# A nanobody against a Pseudomonadota nitrogen fixation protein

Target, a nitrogen fixation protein from Pseudomonadota: MKIGVSSQNFRTITGHAGKARRFFVYAVEGDNNFAEIDRIDLPKTESMHEANPYAPHPLDALDVLITGGCGDGFVGKMARRGVQVVRTGMTDPLEAVAYFVRGEALPPPGAEADDHDHDHHHDEGGCGCSHRA

Starting nanobody (VHH), 119 residues: QVQLVESGGGLVQAGGSLRLSCAASGITLGIKKMGWYRQAPGKERELVAGISIFLGRTYYADSVKGRFTISRDNAKNTVYLQMNSLKPEDTAVYYCAALDETSLYEWYWGQGTQVTVSS

Folding the sequences together gives this model.
């Protein structure tokens, strides 16, 4: 089983999974054991937002993608590619993967901090929305 | 190395059914996903259906959901695509595809089998 974690800084879990280009890749080795085996660093034109939504994609190698945020449209897109998306408020990639491997529920993104529970919330259900500055 | 051989394509009337088969041979131990893509003339190759070998999960393009069923014979490294309620829009070359566990970017492809749906 391969678990990806969106991480634009290669340090913390980040959101905006549809526009994200950088991902940690972990392999589950048995029981609660896992290891980082690769990193994905996509060209700008190859994020899931930019790429052909029906063509083969490097993220297809994942079974699970953990992210700080994305929209329901992205979740559906990845499900149609055989990738389960998990949204979390956790910031430590290793901790999040450990929770998932143990079958523990990952803390969801912070409700008060839906980064953009902006004035358009009922009109915007997607990830990647920015808050007012 | 993985080799993929498709079979079961042909000509069928709208509303009819076909069953495609794809047998994987060679070094198949590392295959993690298998599935079907299709390409109509003048269009890009598009995902139709697939199966995640490790999770046993199936997935489908919206255009075929409810009409097509993918299944796998675990003992044979063979996947099947049962295509029901076929429409002229399903006319394409259908390609078997496999993703190796060791590769993030490289798909193995079959030669393709023609499916033609006449009205």
């Amino acid at each position: 089983m391969k678990i990806g974690v969106s991480s634009q800084n290669f340090r913390t879990i980040t959101g905006h999974a549809g526009k994200a280009r950088r991902f940690f890749v972990y392999a589950v080795e048995g029981d609660n054991n896992f290891a980082e085996i690769d990193r994905i660093d996509l060209p700008k034109t190859e994020s899931m937002h930019e790429a052909n939504p029906y063509a083969p994609h490097p993220l297809d190698a994942l079974d699970v993608l953990i992210t700080g945020g994305c929209g329901d449209g992205f979740v559906g897109k990845m499900a149609r590619r055989g990738v389960q998306v998990v949204r979390t408020g956790m910031t430590d990639p290793l901790e999040a993967v450990a929770y998932f491997v143990r079958g523990e529920a990952l803390p969801p993104p912070g409700a008060e901090a839906d980064d953009h529970d902006h004035d358009h919330h009922h009109d915007e259900g997607g990830c990647g929305c920015s808050h007012r500055a | 190395q993985v080799q993929l051989v498709e079979s079961g394509g042909g000509l069928v009337q709208a509303g009819g059914s076909l069953r495609l088969s794809c047998a994987a041979s060679g070094i198949t131990l590392g295959i993690k996903k298998m599935g079907w893509y299709r390409q109509a003339p003048g269009k890009e190759r598009e995902l139709v259906a697939g199966i995640s070998i490790f999770l046993g999960r199936t997935y489908y393009a919206d255009s075929v959901k409810g009409r097509f069923t993918i299944s796998r014979d675990n003992a044979k490294n063979t996947v099947y695509l049962q295509m029901n309620s076929l429409k002229p829009e399903d006319t394409a070359v259908y390609y078997c595809a496999a993703l190796d566990e060791t590769s993030l970017y490289e798909w193995y492809w079959g030669q393709g089998t023609q499916v033609t749906v006449s009205s």

The site centred on target residues D60 to D63 and the neighbouring R80 to G82. Binder K32 and K33, in CDR1, hydrogen-bonded to the backbone there, while CDR2 met target M1, D63 and R80 to G82. CDR3 reached from target K2 and D38 to P58 and A61, and the framework lay along the target loop from N52 to P56. Numbering is sequential along each chain and follows no antibody scheme.

All structures and binding changes were computed, not measured in the laboratory. Each variant was made from the best design so far, called the working design, and compared with it.

## 1. Y105D

Binder Y105, in CDR3, rested against target P58. Following its mutation to aspartate, the target was predicted to be bound less well than by the working design. No reliable complex emerged, and the mutation was dropped. Aspartate probably sacrificed a ring suited to proline while bringing negative charge toward an acidic surface.

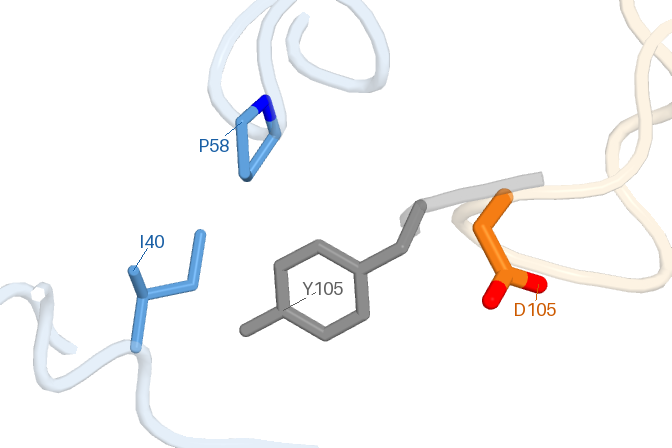
Y105D beside target I40 and P58, with the old side chain gray, the new one orange and target residues blue. Dashes in these pictures mark polar contacts in a single prediction; a bond that most other predictions lack is treated as absent in the text.

## 2. K33T, L104V, Y105V

Binder K33 hydrogen-bonded to the backbone of target D60, L62, R81 and G82. In CDR3, L104 touched target D38 and A61, and Y105 touched P58. The triple mutant was expected to bind less avidly than the working design and was discarded. Its placement was uncertain. All three side chains became shorter and may have lost their reach, but none could be blamed individually.

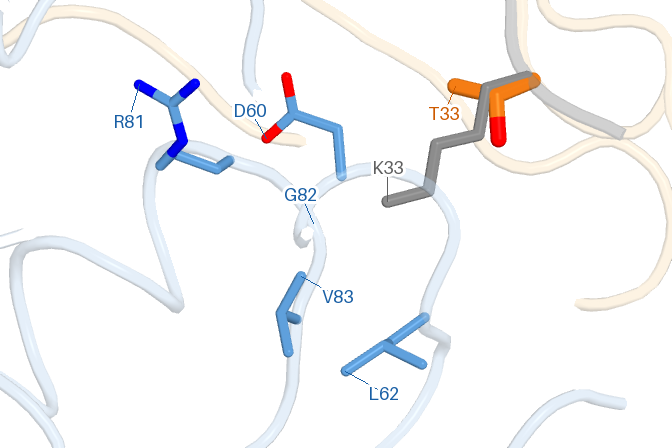
K33T laid onto the earlier design's pose, with target D60, L62, R81, G82 and V83.

## 3. L99T

Binder L99, in CDR3, lay against target D60 and A61. The model estimated that threonine here diminished binding, so leucine stayed. The new contacts could not be trusted, but a smaller, more polar side chain would plausibly cover this helical patch less well.

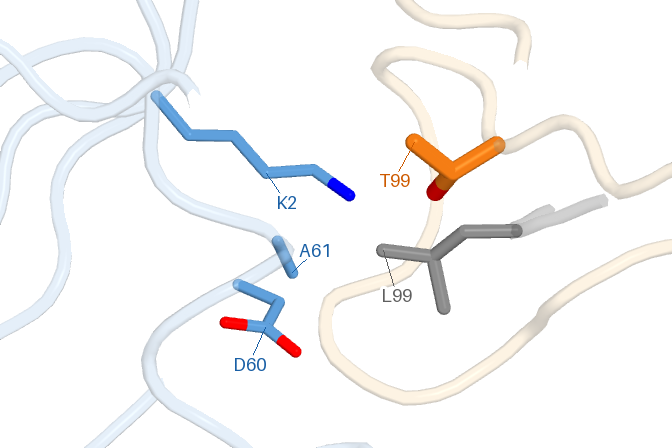
L99T with target K2, D60 and A61.

## 4. K33H, Y59H, E101L

Binder K33 bridged two stretches of target backbone, Y59 lay across target R80 to G82, and E101 made a backbone hydrogen bond with target K2. This variant was predicted to bind less tightly than the working design and was set aside. It had no well-defined binding geometry. Histidine lacks lysine's reach and dependable charge, which may have mattered, although the other mutations could also have contributed.

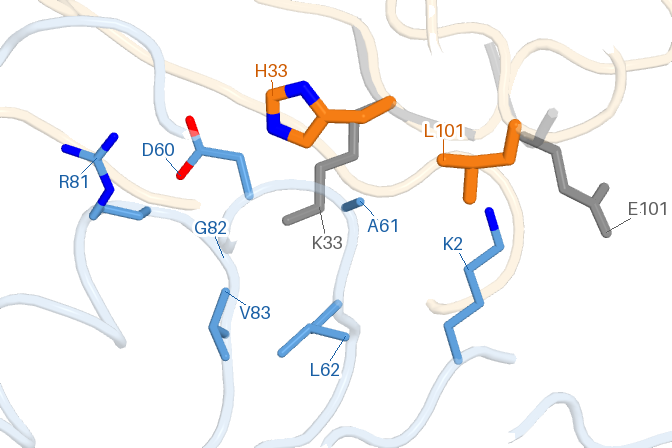
K33H and E101L laid onto the earlier design's pose, with target K2, D60, A61, L62, R81, G82 and V83.

## 5. Y105F

This mutation removed only the hydroxyl from the binder ring touching target P58. Following Y105F, the target was expected to be bound about as well as before, and tyrosine was retained. Phenylalanine still met target P58 and also touched I40. Together with the aspartate result, this suggested that the ring mattered more than its hydroxyl at this stage.

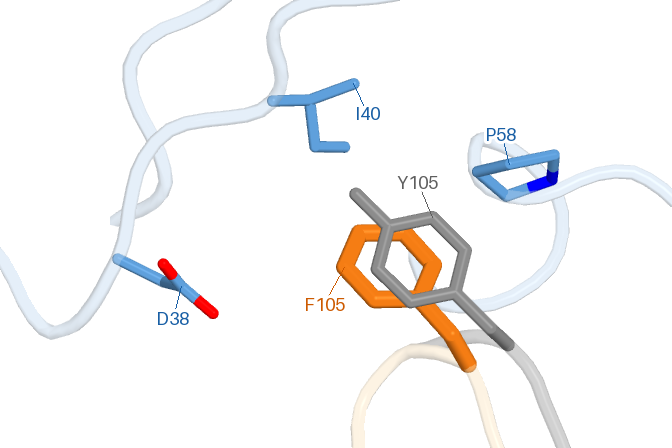
Y105F with target D38, I40 and P58.

## 6. K33Y

Binder K33, with its hydrogen bonds to the target backbone, was now mutated alone. The K33Y mutant was predicted to bind less avidly than the working design, and lysine stayed. The model could not place the variant with confidence. A lysine ammonium group can serve several carbonyl oxygens at once, an arrangement that a bulky, neutral phenol probably could not reproduce.

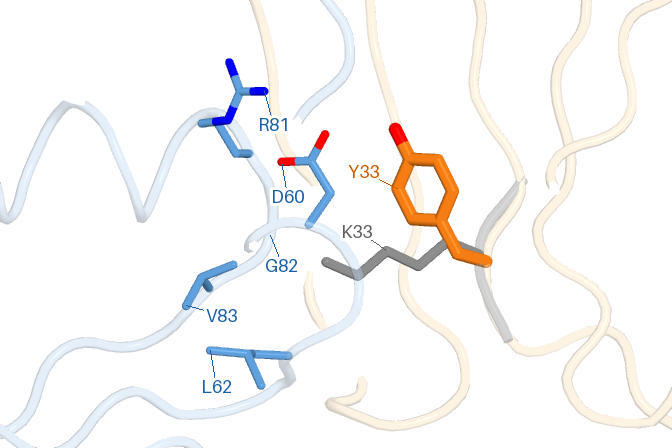
K33Y laid onto the earlier design's pose, with target D60, L62, R81, G82 and V83.

## 7. L55Y, T102M, Y105F

Binder L55 touched target D63, T102 grazed target K2, and Y105 met target P58. The model estimated that these mutations together diminished binding, and none was kept. No dependable structure resulted. Since Y105F alone had been tolerated, suspicion fell on the larger side chains at binder positions 55 and 102, or on the combination.

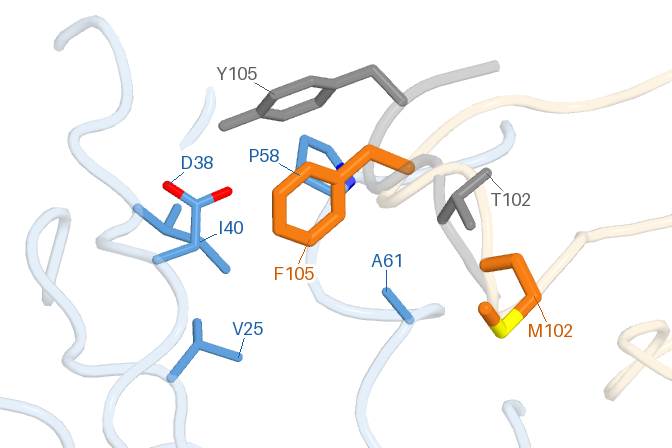
Y105F and T102M with target V25, D38, I40, P58 and A61.

## 8. S52T

Binder S52, in CDR2, hydrogen-bonded to target D63. The threonine variant was computed to bind less tightly than the working design and was dropped. Its contacts remained unresolved. Threonine preserves the hydroxyl, so its added methyl group may have crowded the site or disturbed the loop.

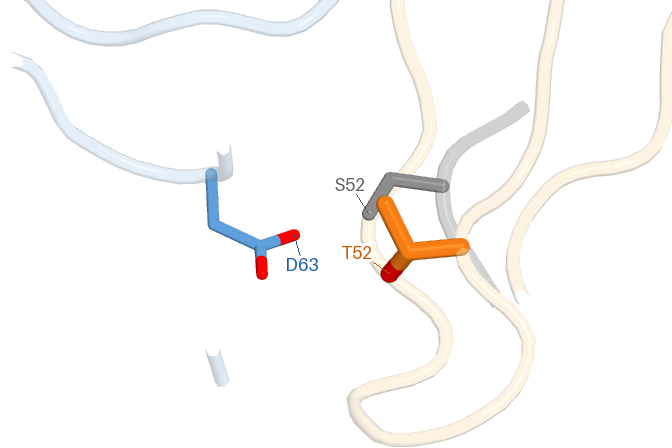
S52T with target D63.

## 9. K32R

Binder K32 formed a salt bridge with target D63 and a hydrogen bond to the backbone of A61. Following K32R, the target was predicted to be bound far better, and this variant became the working design.

Arginine kept both interactions and also lay against target K2, despite their like charges. Elsewhere, binder L104 gained contact with target V25 and I37, and Y105 hydrogen-bonded to target D38. Binder S52 lost its hydrogen bond to target D63, L55 eased away from that residue, and W107 left target P56. The broad guanidinium group may have held its partners in a geometry that seated CDR3 better against the target's strands.

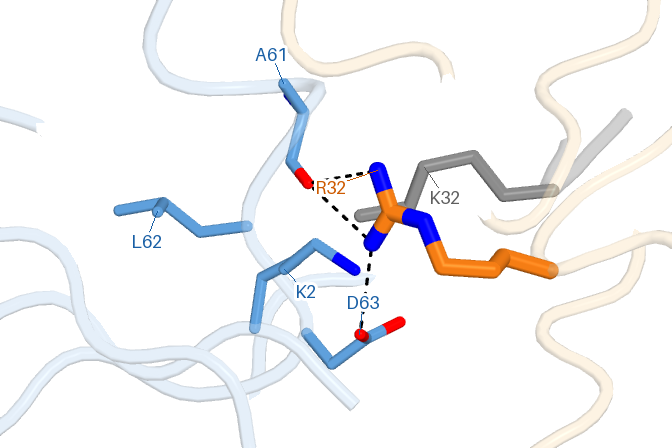
K32R with target K2, A61, L62 and D63.

## 10. L55K, L104F, Y105K

Binder L55 now only brushed the target around D63. L104 nestled among target K2, V25, I37 and D38, while Y105 engaged target D38, I40 and A61. The mutant was expected to bind far less avidly than the working design and was rejected. No credible arrangement was found. Although acidic residues lay nearby, the added lysines evidently offered no rescue; disruption of the close, partly hydrophobic CDR3 fit was one plausible cause.

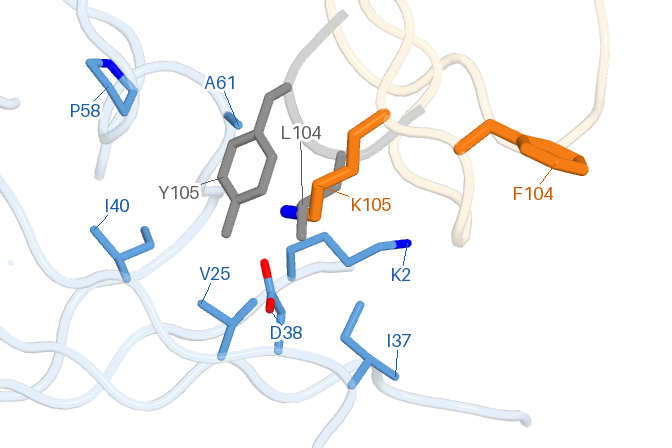
Y105K and L104F laid onto the earlier design's pose, with target K2, V25, I37, D38, I40, P58 and A61.

## 11. R32K, F54R, D100N

Binder R32 engaged target K2, A61 and D63, F54 touched target M1, and D100 had no lasting target contact. The model estimated that these mutations diminished binding, so the working design stood.

K32 kept the salt bridge and touched target A61, but without the hydrogen bond. Neither R54 nor N100 held on to the target. Binder L104 lost target I37, while L55 regained target D63 and W107 gained target P56 and D60. This partial return to the earlier interface was consistent with a preference for R32, though losing the M1 contact may also have counted.

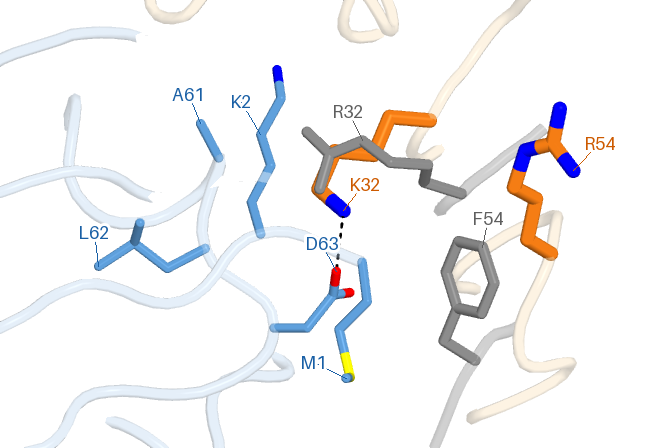
R32K and F54R with target M1, K2, A61, L62 and D63.

## 12. F54V

The ring of binder F54, in CDR2, leaned on target M1. The valine variant was predicted to bind more tightly and became the working design. V54 preserved that contact and added one with target D63. A compact hydrophobic side chain probably fitted this edge of the site more easily than a large ring.

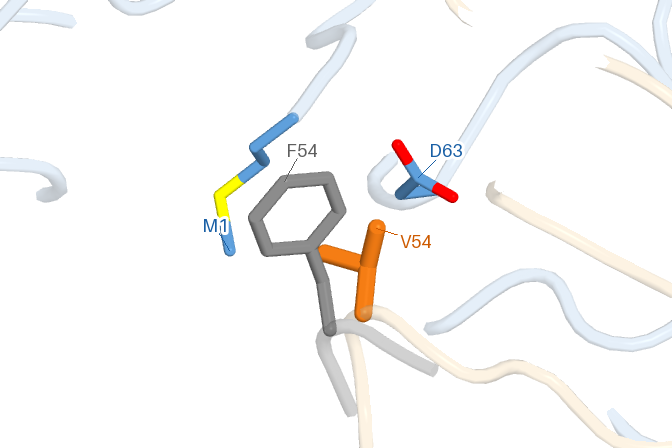
F54V with target M1 and D63.

## 13. S52N

Binder S52 by now made only glancing contact with target D63 and G82. Following S52N, the target was expected to be bound about as well as by the working design, which stayed unchanged. Asparagine hydrogen-bonded to target D63 and the backbone of G82, while binder L104 lost target V25. That loss, or the cost of stripping water from an amide, may have offset the new bonds.

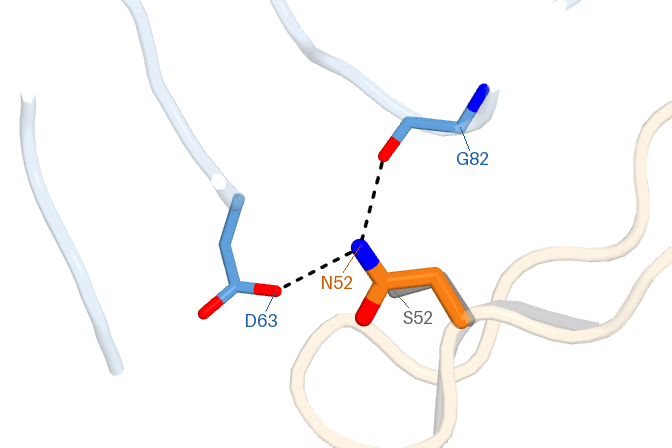
S52N with target D63 and G82.

## 14. L29S, S52N, R57T

Binder L29 had no persistent target contact, S52 skimmed target D63 and G82, and R57 just reached target Q84. The triple mutant was predicted to bind more avidly and was carried forward as the working design.

Binder N52 again bonded to target D63 and G82, while S29 and T57 made no stable contact. Binder L55 settled against target D63 and Y105 against target P58, and L104 lost target V25. Because S52N alone had made little difference, the gain probably required one or both companion mutations, perhaps through loop shape. Their own contacts did not explain it.

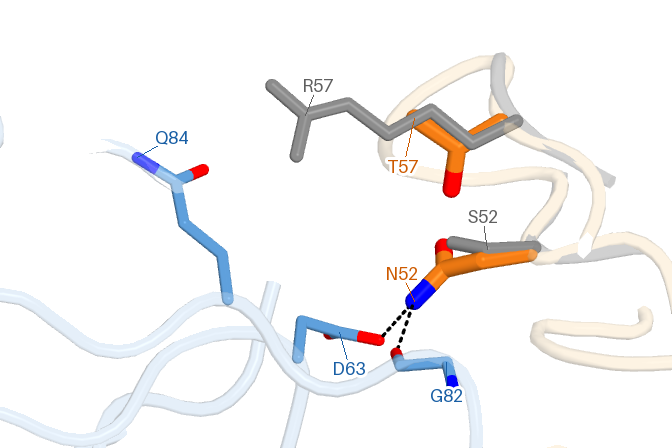
S52N and R57T with target D63, G82 and Q84.

## 15. R32I, L55E, Y59Q

Binder R32 held target K2, A61 and D63, L55 also touched D63, and Y59 covered target R80 to G82. The model estimated that these mutations greatly diminished binding, and they were discarded. The complex was too uncertain to interpret. Removing a salt bridge, placing an acid beside target D63 and losing an aromatic surface could each have contributed.

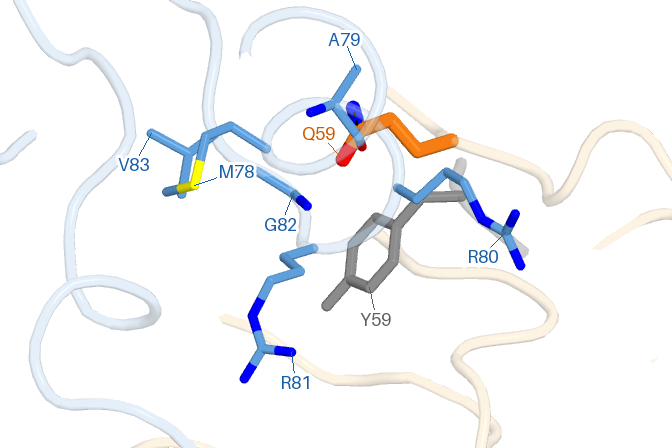
Y59Q with target M78, A79, R80, R81, G82 and V83.

## The final design

The best design was variant 14, which carried L29S, K32R, S52N, F54V and R57T. It was predicted to bind far better than the starting nanobody, with a confidently modelled interface.

Final sequence: QVQLVESGGGLVQAGGSLRLSCAASGITSGIRKMGWYRQAPGKERELVAGINIVLGTTYYADSVKGRFTISRDNAKNTVYLQMNSLKPEDTAVYYCAALDETSLYEWYWGQGTQVTVSS

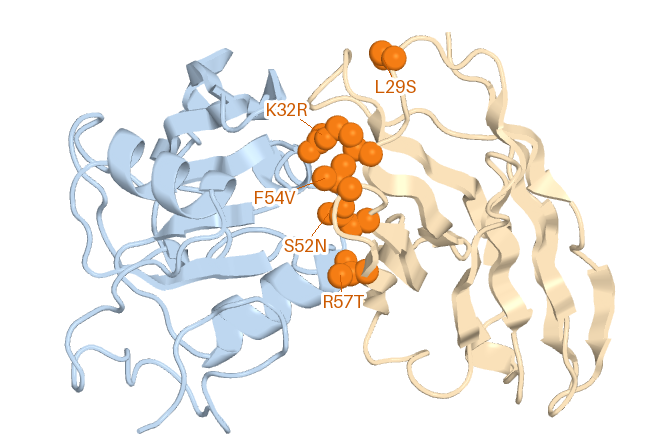
The final complex, with the target pale blue, the binder pale orange and side chains that differ from the start as orange spheres.

## What the target asked of a binder

The predictions favoured two basic residues in CDR1: arginine at 32, pairing with target D63 and the A61 backbone, and lysine at 33, bridging the backbone of target D60, L62, R81 and G82. Single mutations supported both choices.

In CDR2 they favoured a compact hydrophobe at 54, against target M1. Asparagine at 52 came with a gain only alongside S29 and T57. Binder L55 and Y59 covered target D63 and R80 to G82, respectively, but neither was tested alone.

In CDR3 they favoured leucine at 99 and an aromatic ring at 105, near target I40 and P58; the evidence for leucine at 104 came only from combined mutations. Framework contacts with target N52, Y54, P56 and R80 completed the interface and were never varied.

The single mutations to avoid were K33Y, S52T, L99T and Y105D. The largest predicted losses came from combinations that put a charge at binder position 55 while replacing either R32 and Y59 or L104 and Y105.